Mutating a nanobody against an HMA domain-containing protein from Verrucomicrobiaceae

Target sequence: MIPGWYRLFLLLLGTLLLQACRSGPTEPEIPYPTGAQVLQADGMRCDRCERDIEATLMRLEGVEWTRAERELGQVAYTGTVRKEDVVIAIRELGYEVTE

Starting nanobody sequence: QVQLVESGGGLVQAGGSLRLSCAASGSISDFNTMGWYRQAPGKQRELVAAINSRGNANYADSVKGRFTISRDNAKNTVYLQMNSLKPGDTAVYYCNLQDYPDDAGDDYWGQGTQVTVSS

The predicted pose of the binder on its target:
Amino acid sequence: MIPGWYRLFLLLLGTLLLQACRSGPTEPEIPYPTGAQVLQADGMRCDRCERDIEATLMRLEGVEWTRAERELGQVAYTGTVRKEDVVIAIRELGYEVTE
Amino acid sequence: QVQLVESGGGLVQAGGSLRLSCAASGSISDFNTMGWYRQAPGKQRELVAAINSRGNANYADSVKGRFTISRDNAKNTVYLQMNSLKPGDTAVYYCNLQDYPDDAGDDYWGQGTQVTVSS
Repeated sequence: MIPGWYRLFLLLLGTLLLQACRSGPTEPEIPYPTGAQVLQADGMRCDRCERDIEATLMRLEGVEWTRAERELGQVAYTGTVRKEDVVIAIRELGYEVTE
Repeated sequence: QVQLVESGGGLVQAGGSLRLSCAASGSISDFNTMGWYRQAPGKQRELVAAINSRGNANYADSVKGRFTISRDNAKNTVYLQMNSLKPGDTAVYYCNLQDYPDDAGDDYWGQGTQVTVSS
């Protein structure tokens, strides 16, 4: 006979394992450099989307380094560039920027 | 197709210097960023230094003042001068090229060169 609390424990364990198996990445594969600014950007669906954003940001005055990670919905950059200019550039490409 | 070949790694005593080179071959646009990343055992790969085609460089805080990145656009080659090396700089160093030929970019990685700094 299995006590009732063991059945609840087993169900909770099973649920946690399923969530871990279905979870996507929560952090970038390569950590962002110290001082990187990180924006949330929606609508990236392919590698081209990431490279388009990166190419566009690299044309802005003051951008030193950039990476776009579509699996996280993130755009990271370094440099003296103003945040407003980065946001405008991403939105002009047709992506939504939150915050 | 682009290939990246790193060279210049090796064994050096703490306080010593090494110069890494990475030559890119193939069709590369005039608008790109080249850089160096490193990965020590048990750690994530991290940016060491990057330099874009305009000559703007970015460095990890841990290497500022000790490492200098430079590039020769005519040879599509990036260099990393590493001075005042510390045992904590021990890692495999990877060359990276982000190339932006038109509306899209391509991302290339070298196979890595070992740098070992002994005390």

The site on the target spans a helix running from Glu50 to Arg59, strands bearing Glu64 to Arg67 and Thr78, and loop residues including Pro28 to Pro31, Pro33, Thr34 and Val63. Both chains are numbered sequentially, so nanobody positions do not follow an antibody numbering scheme. All structures and outcomes here are computed rather than measured, and real binding may differ. Mutations are always in the binder, and each mutant is made from the running best. At first this is the starting nanobody, which has no reliable pose on the target.

The first mutant combines N52G in CDR2 with Y100N and G105Y in CDR3, where no original contacts can be assigned. The combination is likely a setback. The mutant has no dependable pose either, so contacts cannot explain the result.

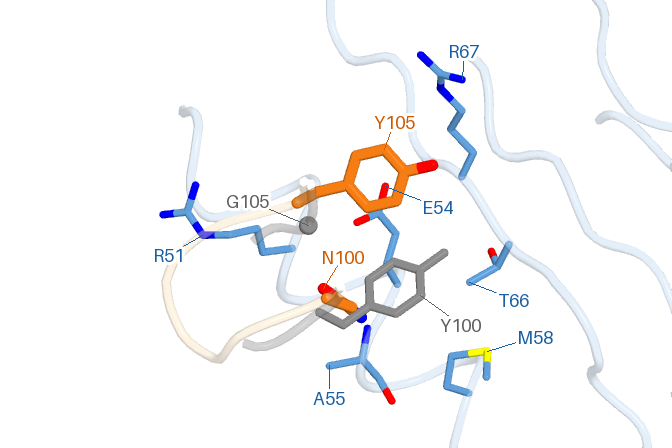
Y100N and G105Y near target Arg51, Glu54, Met58 and Arg67, with the old binder laid onto the new pose, old side chains gray, new ones orange and target residues blue. Each close-up shows one of several predicted models, with close polar atoms joined by dashes; some don't hold up in repeat predictions, and the text doesn't count them.

The same positions next receive N52D, Y100S and G105Q. Against the target, this form is predicted to perform worse than the running best. Its placement remains uncertain. Both mutants give up the aromatic ring of binder Tyr100, but neither tests that loss alone.

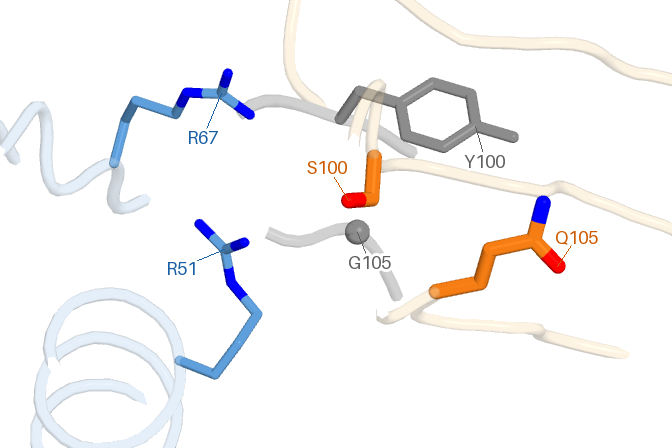
Y100S and G105Q near target Arg51 and Arg67, with the old binder laid onto the new pose.

N58Q lengthens an amide in CDR2, while N96Y and D107S add a ring and remove a charge in CDR3, again at positions without known partners. Under this variant, interaction with the target is expected to be disfavoured. No convincing pose emerges to suggest why.

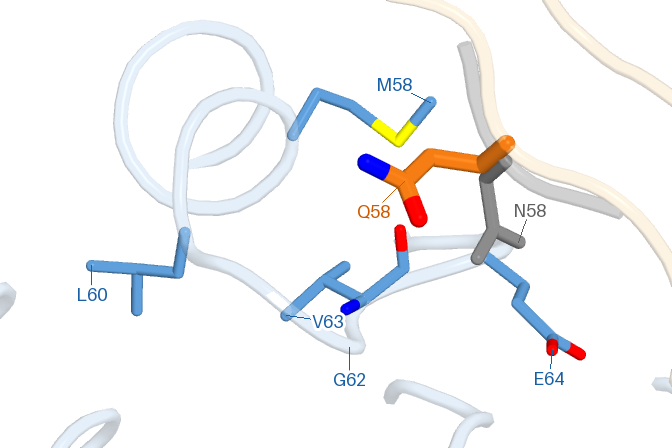
N58Q near target Met58, Val63 and Glu64, with the old binder laid onto the new pose.

N58S shortens the same CDR2 residue, accompanied by Y100N and the charge reversal D102R. In the prediction, these mutations seem to hurt binding. The complex is still undefined, and the starting nanobody remains the running best.

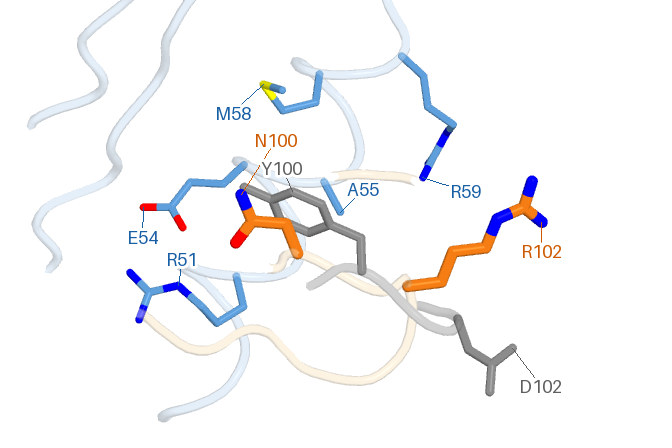
Y100N and D102R near target Arg51, Glu54, Ala55, Met58 and Arg59.

N58L and D103H replace two polar residues, still without assignable contacts, with leucine and histidine. One would expect this variant to bind the target much more tightly than the running best. A defined pose appears, with binder Leu58 resting on target Pro33, Trp65 and Thr78, and binder His103 against target Arg48. Leucine plausibly suits this largely nonpolar patch better than asparagine, glutamine or serine, although His103 may share the credit. Both mutations are carried forward.

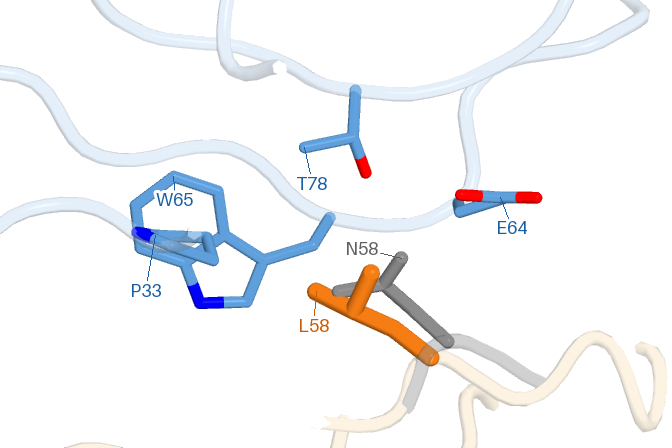
N58L beside target Pro33, Glu64, Trp65 and Thr78.

A104N and G105Y enlarge neighbouring CDR3 residues. Binder Ala104 has no consistent partner, while the backbone of Gly105 hydrogen bonds to target Arg51. Under this pair, the modelled interface becomes much weaker. Binder Tyr105 lies against target Arg51 without the hydrogen bond, and Asn104 only grazes that arginine. Binder Phe31 also leaves target Ala55 and Met58, and binder Tyr37 loses its hydrogen bond to target Arg67. In this setting the bulkier loop may unsettle the rest of the interface.

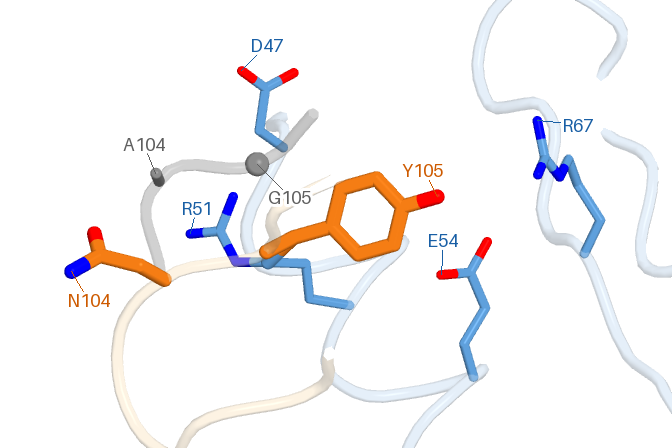
G105Y and A104N near target Asp47, Arg51, Glu54 and Arg67.

A104N is then paired with P101T, so that both mutations replace residues lacking steady contact with the target. The pair is likely an improvement. Binder Thr101 has no lasting partner and Asn104 just brushes target Asp47. Elsewhere, binder Gln98 gains a hydrogen bond to target Glu54, while the bond from binder Tyr37 to target Arg67 is lost. The benefit seems indirect, perhaps because removing proline lets CDR3 settle differently. This mutant becomes the running best.

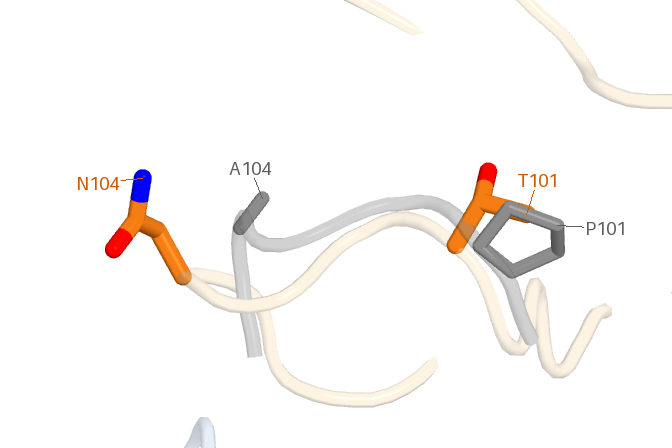
A104N and P101T, with no target residue close enough to be drawn.

L58S, Y100I and H103Y alter residues that all touch the target. Binder Leu58 covers target Pro33, Trp65 and Thr78, Tyr100 lies on target Glu54, Ala55 and Met58, and His103 meets target Arg48 and hydrogen bonds to target Asp52. This form is predicted to perform far worse than the running best. It has no reliable pose. Serine is probably too small and polar for the leucine's patch, but the other mutations could be as costly.

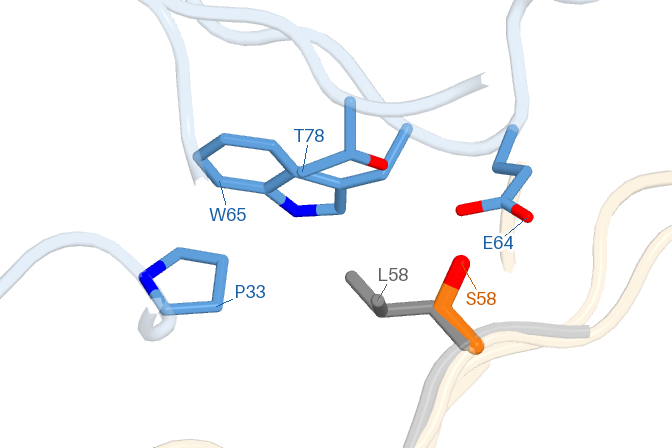
L58S near target Pro33, Glu64, Trp65 and Thr78, with the mutant laid onto the earlier design's pose.

The next mutant carries F31I, Q98R and G105Y. Binder Phe31 in CDR1 contacts target Ala55, Met58 and Arg59, Gln98 hydrogen bonds to target Glu54 and the Thr66 backbone, and the Gly105 backbone bonds to target Arg51. Under this variant, interaction with the target is expected to be favoured. Binder Arg98 forms a salt bridge with target Glu54, though it also lies against the like-charged target Arg67. Binder Tyr105 packs against target Arg51 and Glu54, and Ile31 retains target Met58 and Arg59. New hydrogen bonds join binder Tyr100, Tyr37 and Asp61 to target Glu54, Arg67 and Thr34 respectively, while a few contacts lapse, including that of binder His103 with target Arg48. Fuller engagement of the target's Glu54 plausibly explains the gain. All three mutations are kept, including G105Y, whose earlier showing may have depended on its neighbours.

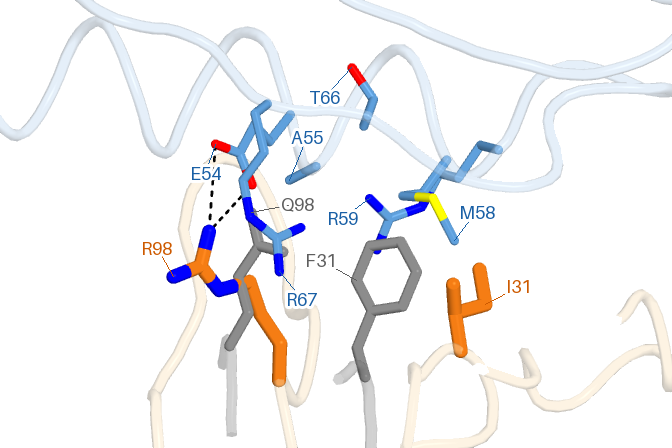
Q98R and F31I near target Glu54, Ala55, Met58, Arg59, Thr66 and Arg67.

T33V, R54G and N96E follow. Binder Thr33 and Asn96 only skim target Met58 and Arg67 respectively, whereas binder Arg54 hydrogen bonds to the backbone of target Met58 and Val63. In the prediction, the set seems to hurt binding. Binder Val33 packs against target Met58 and Glu96 forms a salt bridge with target Arg67, but Gly54 has no steady contact, and binder Asn52 loses its bond to the target's Glu64 backbone. The new contacts apparently fail to repay the loosening of CDR2.

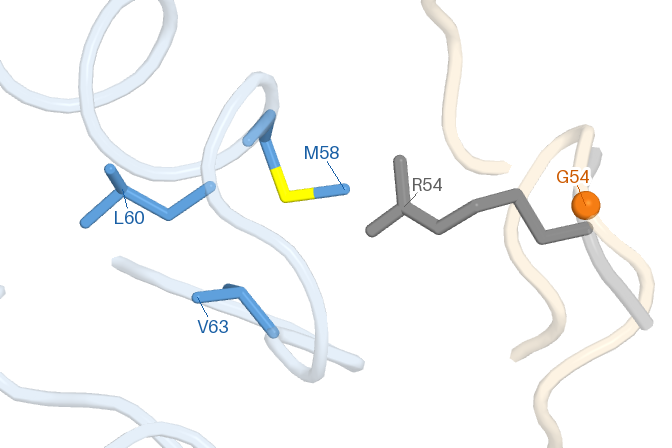
R54G near target Met58, Leu60 and Val63.

N52Y, N56G and L58F all fall within CDR2. Binder Asn52 hydrogen bonds to the backbone of target Val63 and Glu64, Asn56 rests on target Glu64, and Leu58 on target Pro33 and Trp65. One would expect this variant to bind far more weakly than the running best. Binder Phe58 keeps the leucine's partners, but Tyr52 trades hydrogen bonds for packing on target Met58 and Glu64, and Gly56 scarcely reaches that glutamate. Binder Arg54 also loses its bond to target Met58. The added rings may be too bulky for a loop lying so close to the target's backbone.

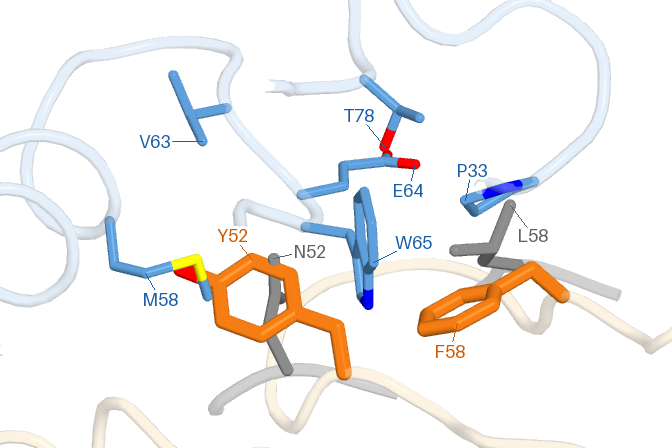
L58F and N52Y near target Pro33, Met58, Val63, Glu64, Trp65 and Thr78.

R54V, R98W and Y105H replace binder Arg54, bonded to the backbone of target Met58 and Val63, Arg98, paired with target Glu54, and Tyr105, lying on target Arg51 and Glu54. Under these mutations, the modelled interface becomes much weaker. No dependable pose remains. Valine has no side-chain hydrogen bond donor and tryptophan cannot form a salt bridge, so either arginine could be the important loss.

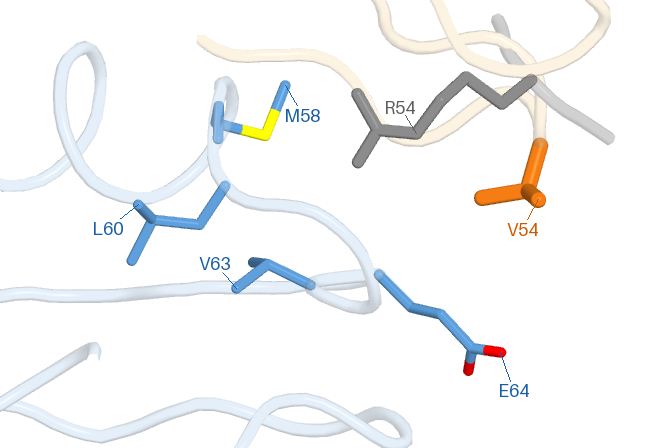
R54V near target Met58, Leu60, Val63 and Glu64.

R98K and Y100F are conservative mutations. Binder Arg98 makes the salt bridge to target Glu54, and Tyr100 hydrogen bonds to the same glutamate while covering target Ala55 and Met58. The pair is likely a large setback. The mutant cannot be placed with confidence. Lysine keeps the charge but lacks arginine's broad guanidinium group, and phenylalanine lacks the hydroxyl, which suggests that the target's Glu54 needs particular hydrogen bonding geometry.

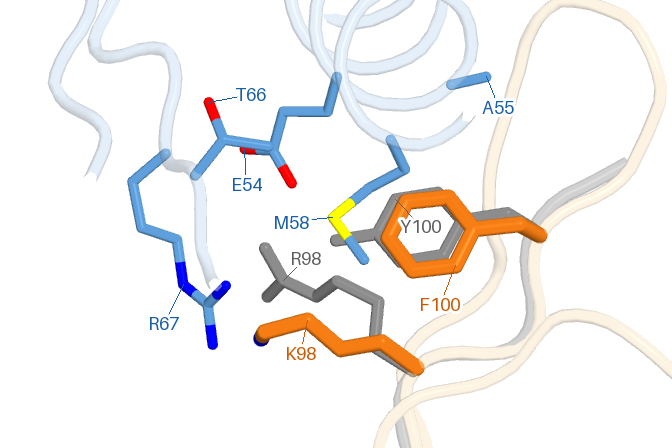
Y100F and R98K near target Glu54, Ala55, Met58, Thr66 and Arg67, with the mutant laid onto the earlier design's pose.

Y100F is next combined with T33I and N52Y. Besides binder Tyr100 with its bond to target Glu54, these replace Thr33, at the edge of target Met58, and Asn52, bonded to the backbone of target Val63 and Glu64. This form is predicted to perform far worse than the running best. Binder Phe100 keeps the packing but not the hydrogen bond, Ile33 meets target Met58, and Tyr52 bonds to the backbone of target Glu64 and Trp65. Binder Asn56 and Tyr105 gain hydrogen bonds, while Tyr37, Gln44 and Arg54 lose bonds. The missing hydroxyl and the bulk at position 52 are both plausible causes, each having appeared in another mutant that fared poorly.

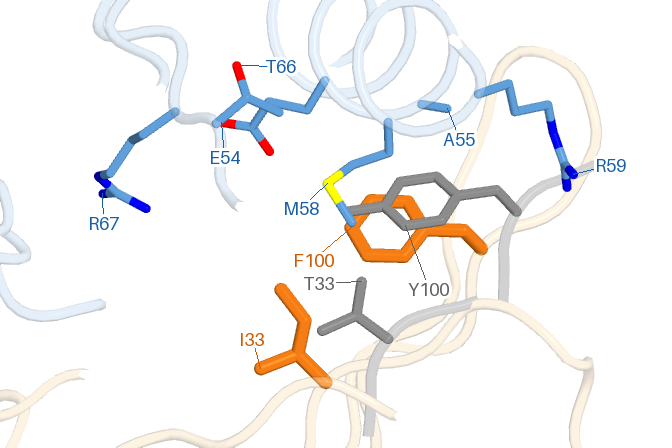
Y100F and T33I near target Glu54, Ala55, Met58, Arg59, Thr66 and Arg67.

T33I is also tried with I31N and A50V. Binder Ile31 lies on target Met58 and Arg59, Thr33 barely reaches target Met58, and Ala50 has no steady partner. Under this variant, interaction with the target is expected to be favoured. Binder Ile33 now spans target Met58 and Trp65, Val50 lightly touches that tryptophan, and Asn31 hydrogen bonds to the target's Met58 backbone. Binder Arg54 gives up its own bond to that backbone, and binder Leu47 leaves target Pro33. Branched nonpolar side chains probably fill the space beside the methionine and tryptophan, although no mutation is isolated. All three enter the running best.

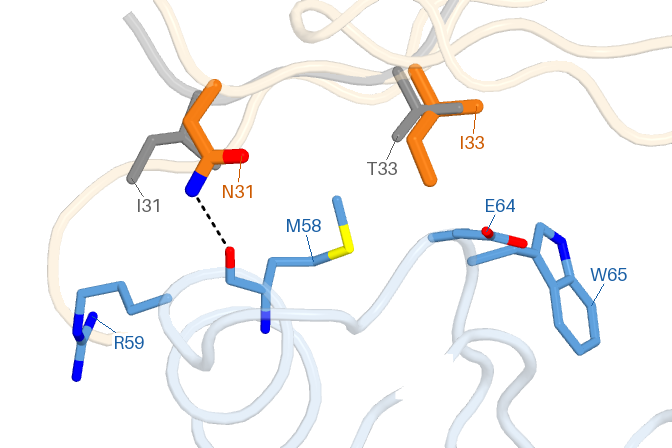
T33I and I31N near target Met58, Arg59, Glu64 and Trp65.

V50Y and Y105Q add a ring at one position and remove one at another. Binder Val50 grazes target Trp65, while Tyr105 lies on target Arg51 and Glu54 and bonds through its backbone to the arginine. In the prediction, the pair seems to hurt binding greatly. Binder Tyr50 packs against target Trp65, Gln105 keeps only the backbone bond, and the pose shifts. Binder Asn31 and Ile33 lose their contacts with target Met58, and binder Arg98 approaches the like-charged target Arg51. Crowding at position 50, lost packing at 105, or both may displace the nanobody.

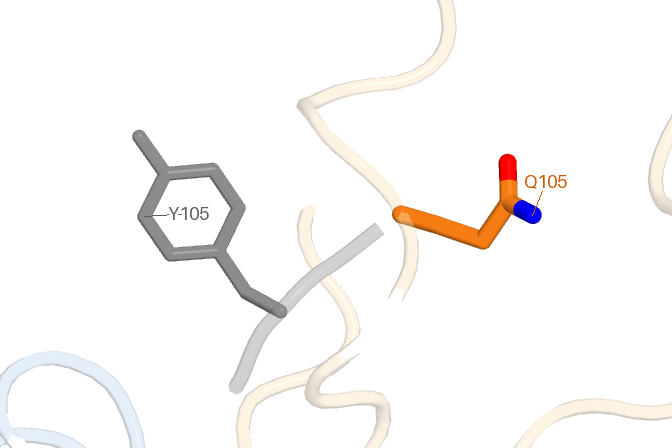
Y105Q, with the old binder laid onto the new pose and no target residue close enough to be drawn.

N31H, I33V and V50F alter binder Asn31, bonded to the target's Met58 backbone, Ile33, lying on target Met58 and Trp65, and Val50, just touching that tryptophan. One would expect this variant to bind far more weakly than the running best. Binder His31 rests on target Arg59 without the hydrogen bond, Val33 reaches only target Met58, and Phe50 finds no steady contact. Binder Trp109 also leaves target Ile30. Valine may be too short at position 33, and a ring again seems a poor fit at 50.

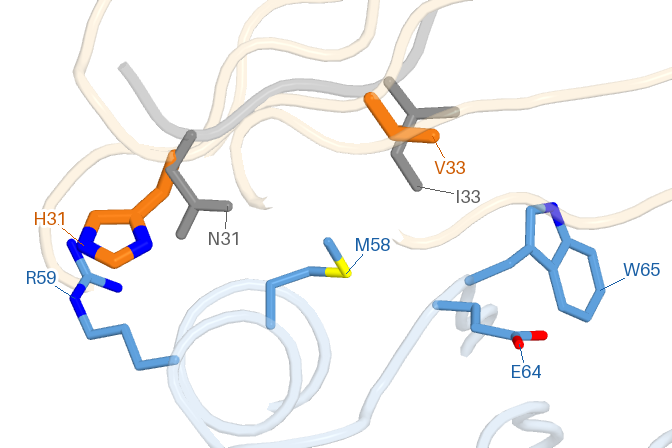
I33V and N31H near target Met58, Arg59, Glu64 and Trp65.

L58Q and R98E replace binder Leu58, on target Pro33, Trp65 and Thr78, and Arg98, which sits between target Glu54 and Arg67. Under this pair, the modelled interface becomes much weaker. Binder Gln58 hydrogen bonds to target Glu64 and Glu98 forms a salt bridge with target Arg67, but the pose moves and framework residues Tyr37 and Gln44 of the binder lose contacts. Pairing with the target's arginine apparently cannot make up for abandoning both its Glu54 and the nonpolar patch.

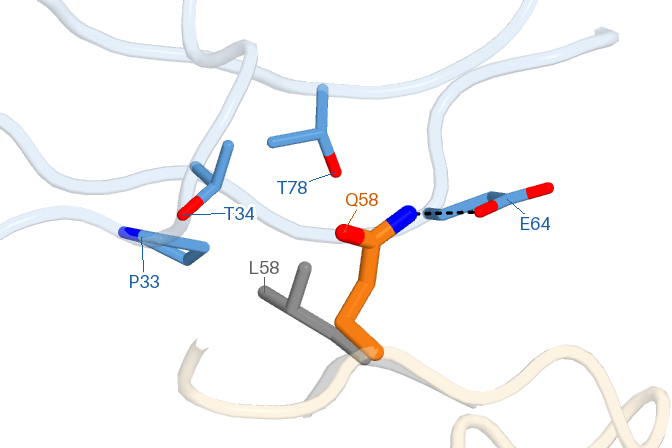
L58Q near target Pro33, Thr34, Glu64 and Thr78, with the old binder laid onto the new pose.

N31I and Y100K replace binder Asn31, bonded to the target's Met58 backbone, and Tyr100, which covers target Glu54, Ala55 and Met58 and hydrogen bonds to the glutamate. The pair is likely a large setback. No reliable pose is found. Because an earlier running best accommodated Ile31, suspicion falls mainly on Lys100, whose flexible chain cannot reproduce the flat face of tyrosine.

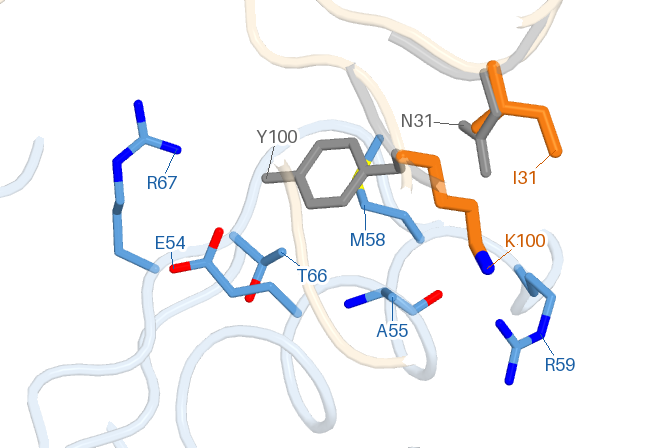
Y100K and N31I near target Glu54, Ala55, Met58, Arg59, Thr66 and Arg67, with the mutant laid onto the earlier design's pose.

The best design overall is therefore the mutant that introduced I31N, T33I and A50V. Relative to the start, it carries F31N, T33I, A50V, N58L, Q98R, P101T, D103H, A104N and G105Y. It is predicted to bind far better than the starting nanobody, with a confidently modelled interface.

Final nanobody sequence: QVQLVESGGGLVQAGGSLRLSCAASGSISDNNIMGWYRQAPGKQRELVAVINSRGNALYADSVKGRFTISRDNAKNTVYLQMNSLKPGDTAVYYCNLRDYTDHNYDDYWGQGTQVTVSS

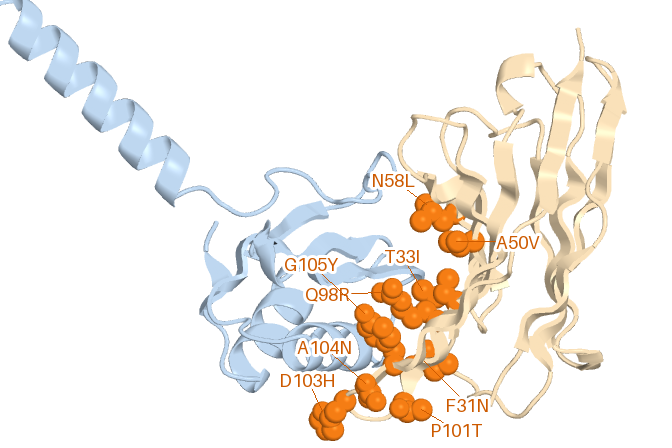
The whole final complex, with the target pale blue, the binder pale orange and side chains that differ from the start as orange spheres.

The predictions favour a binder that engages the target's helix and the adjoining strand together, though the mutations came in groups and individual preferences remain inferences. On the helix, target Glu54 is best met by arginine at binder position 98 and tyrosine at 100, whose ring also covers target Ala55 and Met58. Binder Tyr105 adds packing on target Arg51 and Glu54, and His103 hydrogen bonds to target Asp52. Around target Trp65, the preference is for medium-sized aliphatic side chains, with leucine at binder position 58, isoleucine at 33 and nothing as large as a ring at 50. The exposed backbone of target Met58, Val63 and Glu64 suits hydrogen bonding side chains, supplied by binder Asn31, Arg54 and Asn52 respectively. The framework completes the interface, with binder Tyr37, Gln44, Arg45 and Trp109 against target Glu29 to Pro31, Tyr37 also bonded to target Arg67, and Asp61 bonded to target Thr34.

The predictions argue against polar residues at binder position 58, aromatic rings at 50 or 52, and glycine or valine at 54. They also discourage replacing binder Arg98 or Tyr100, even conservatively, and seeking a salt bridge to target Arg67 at the expense of established contacts.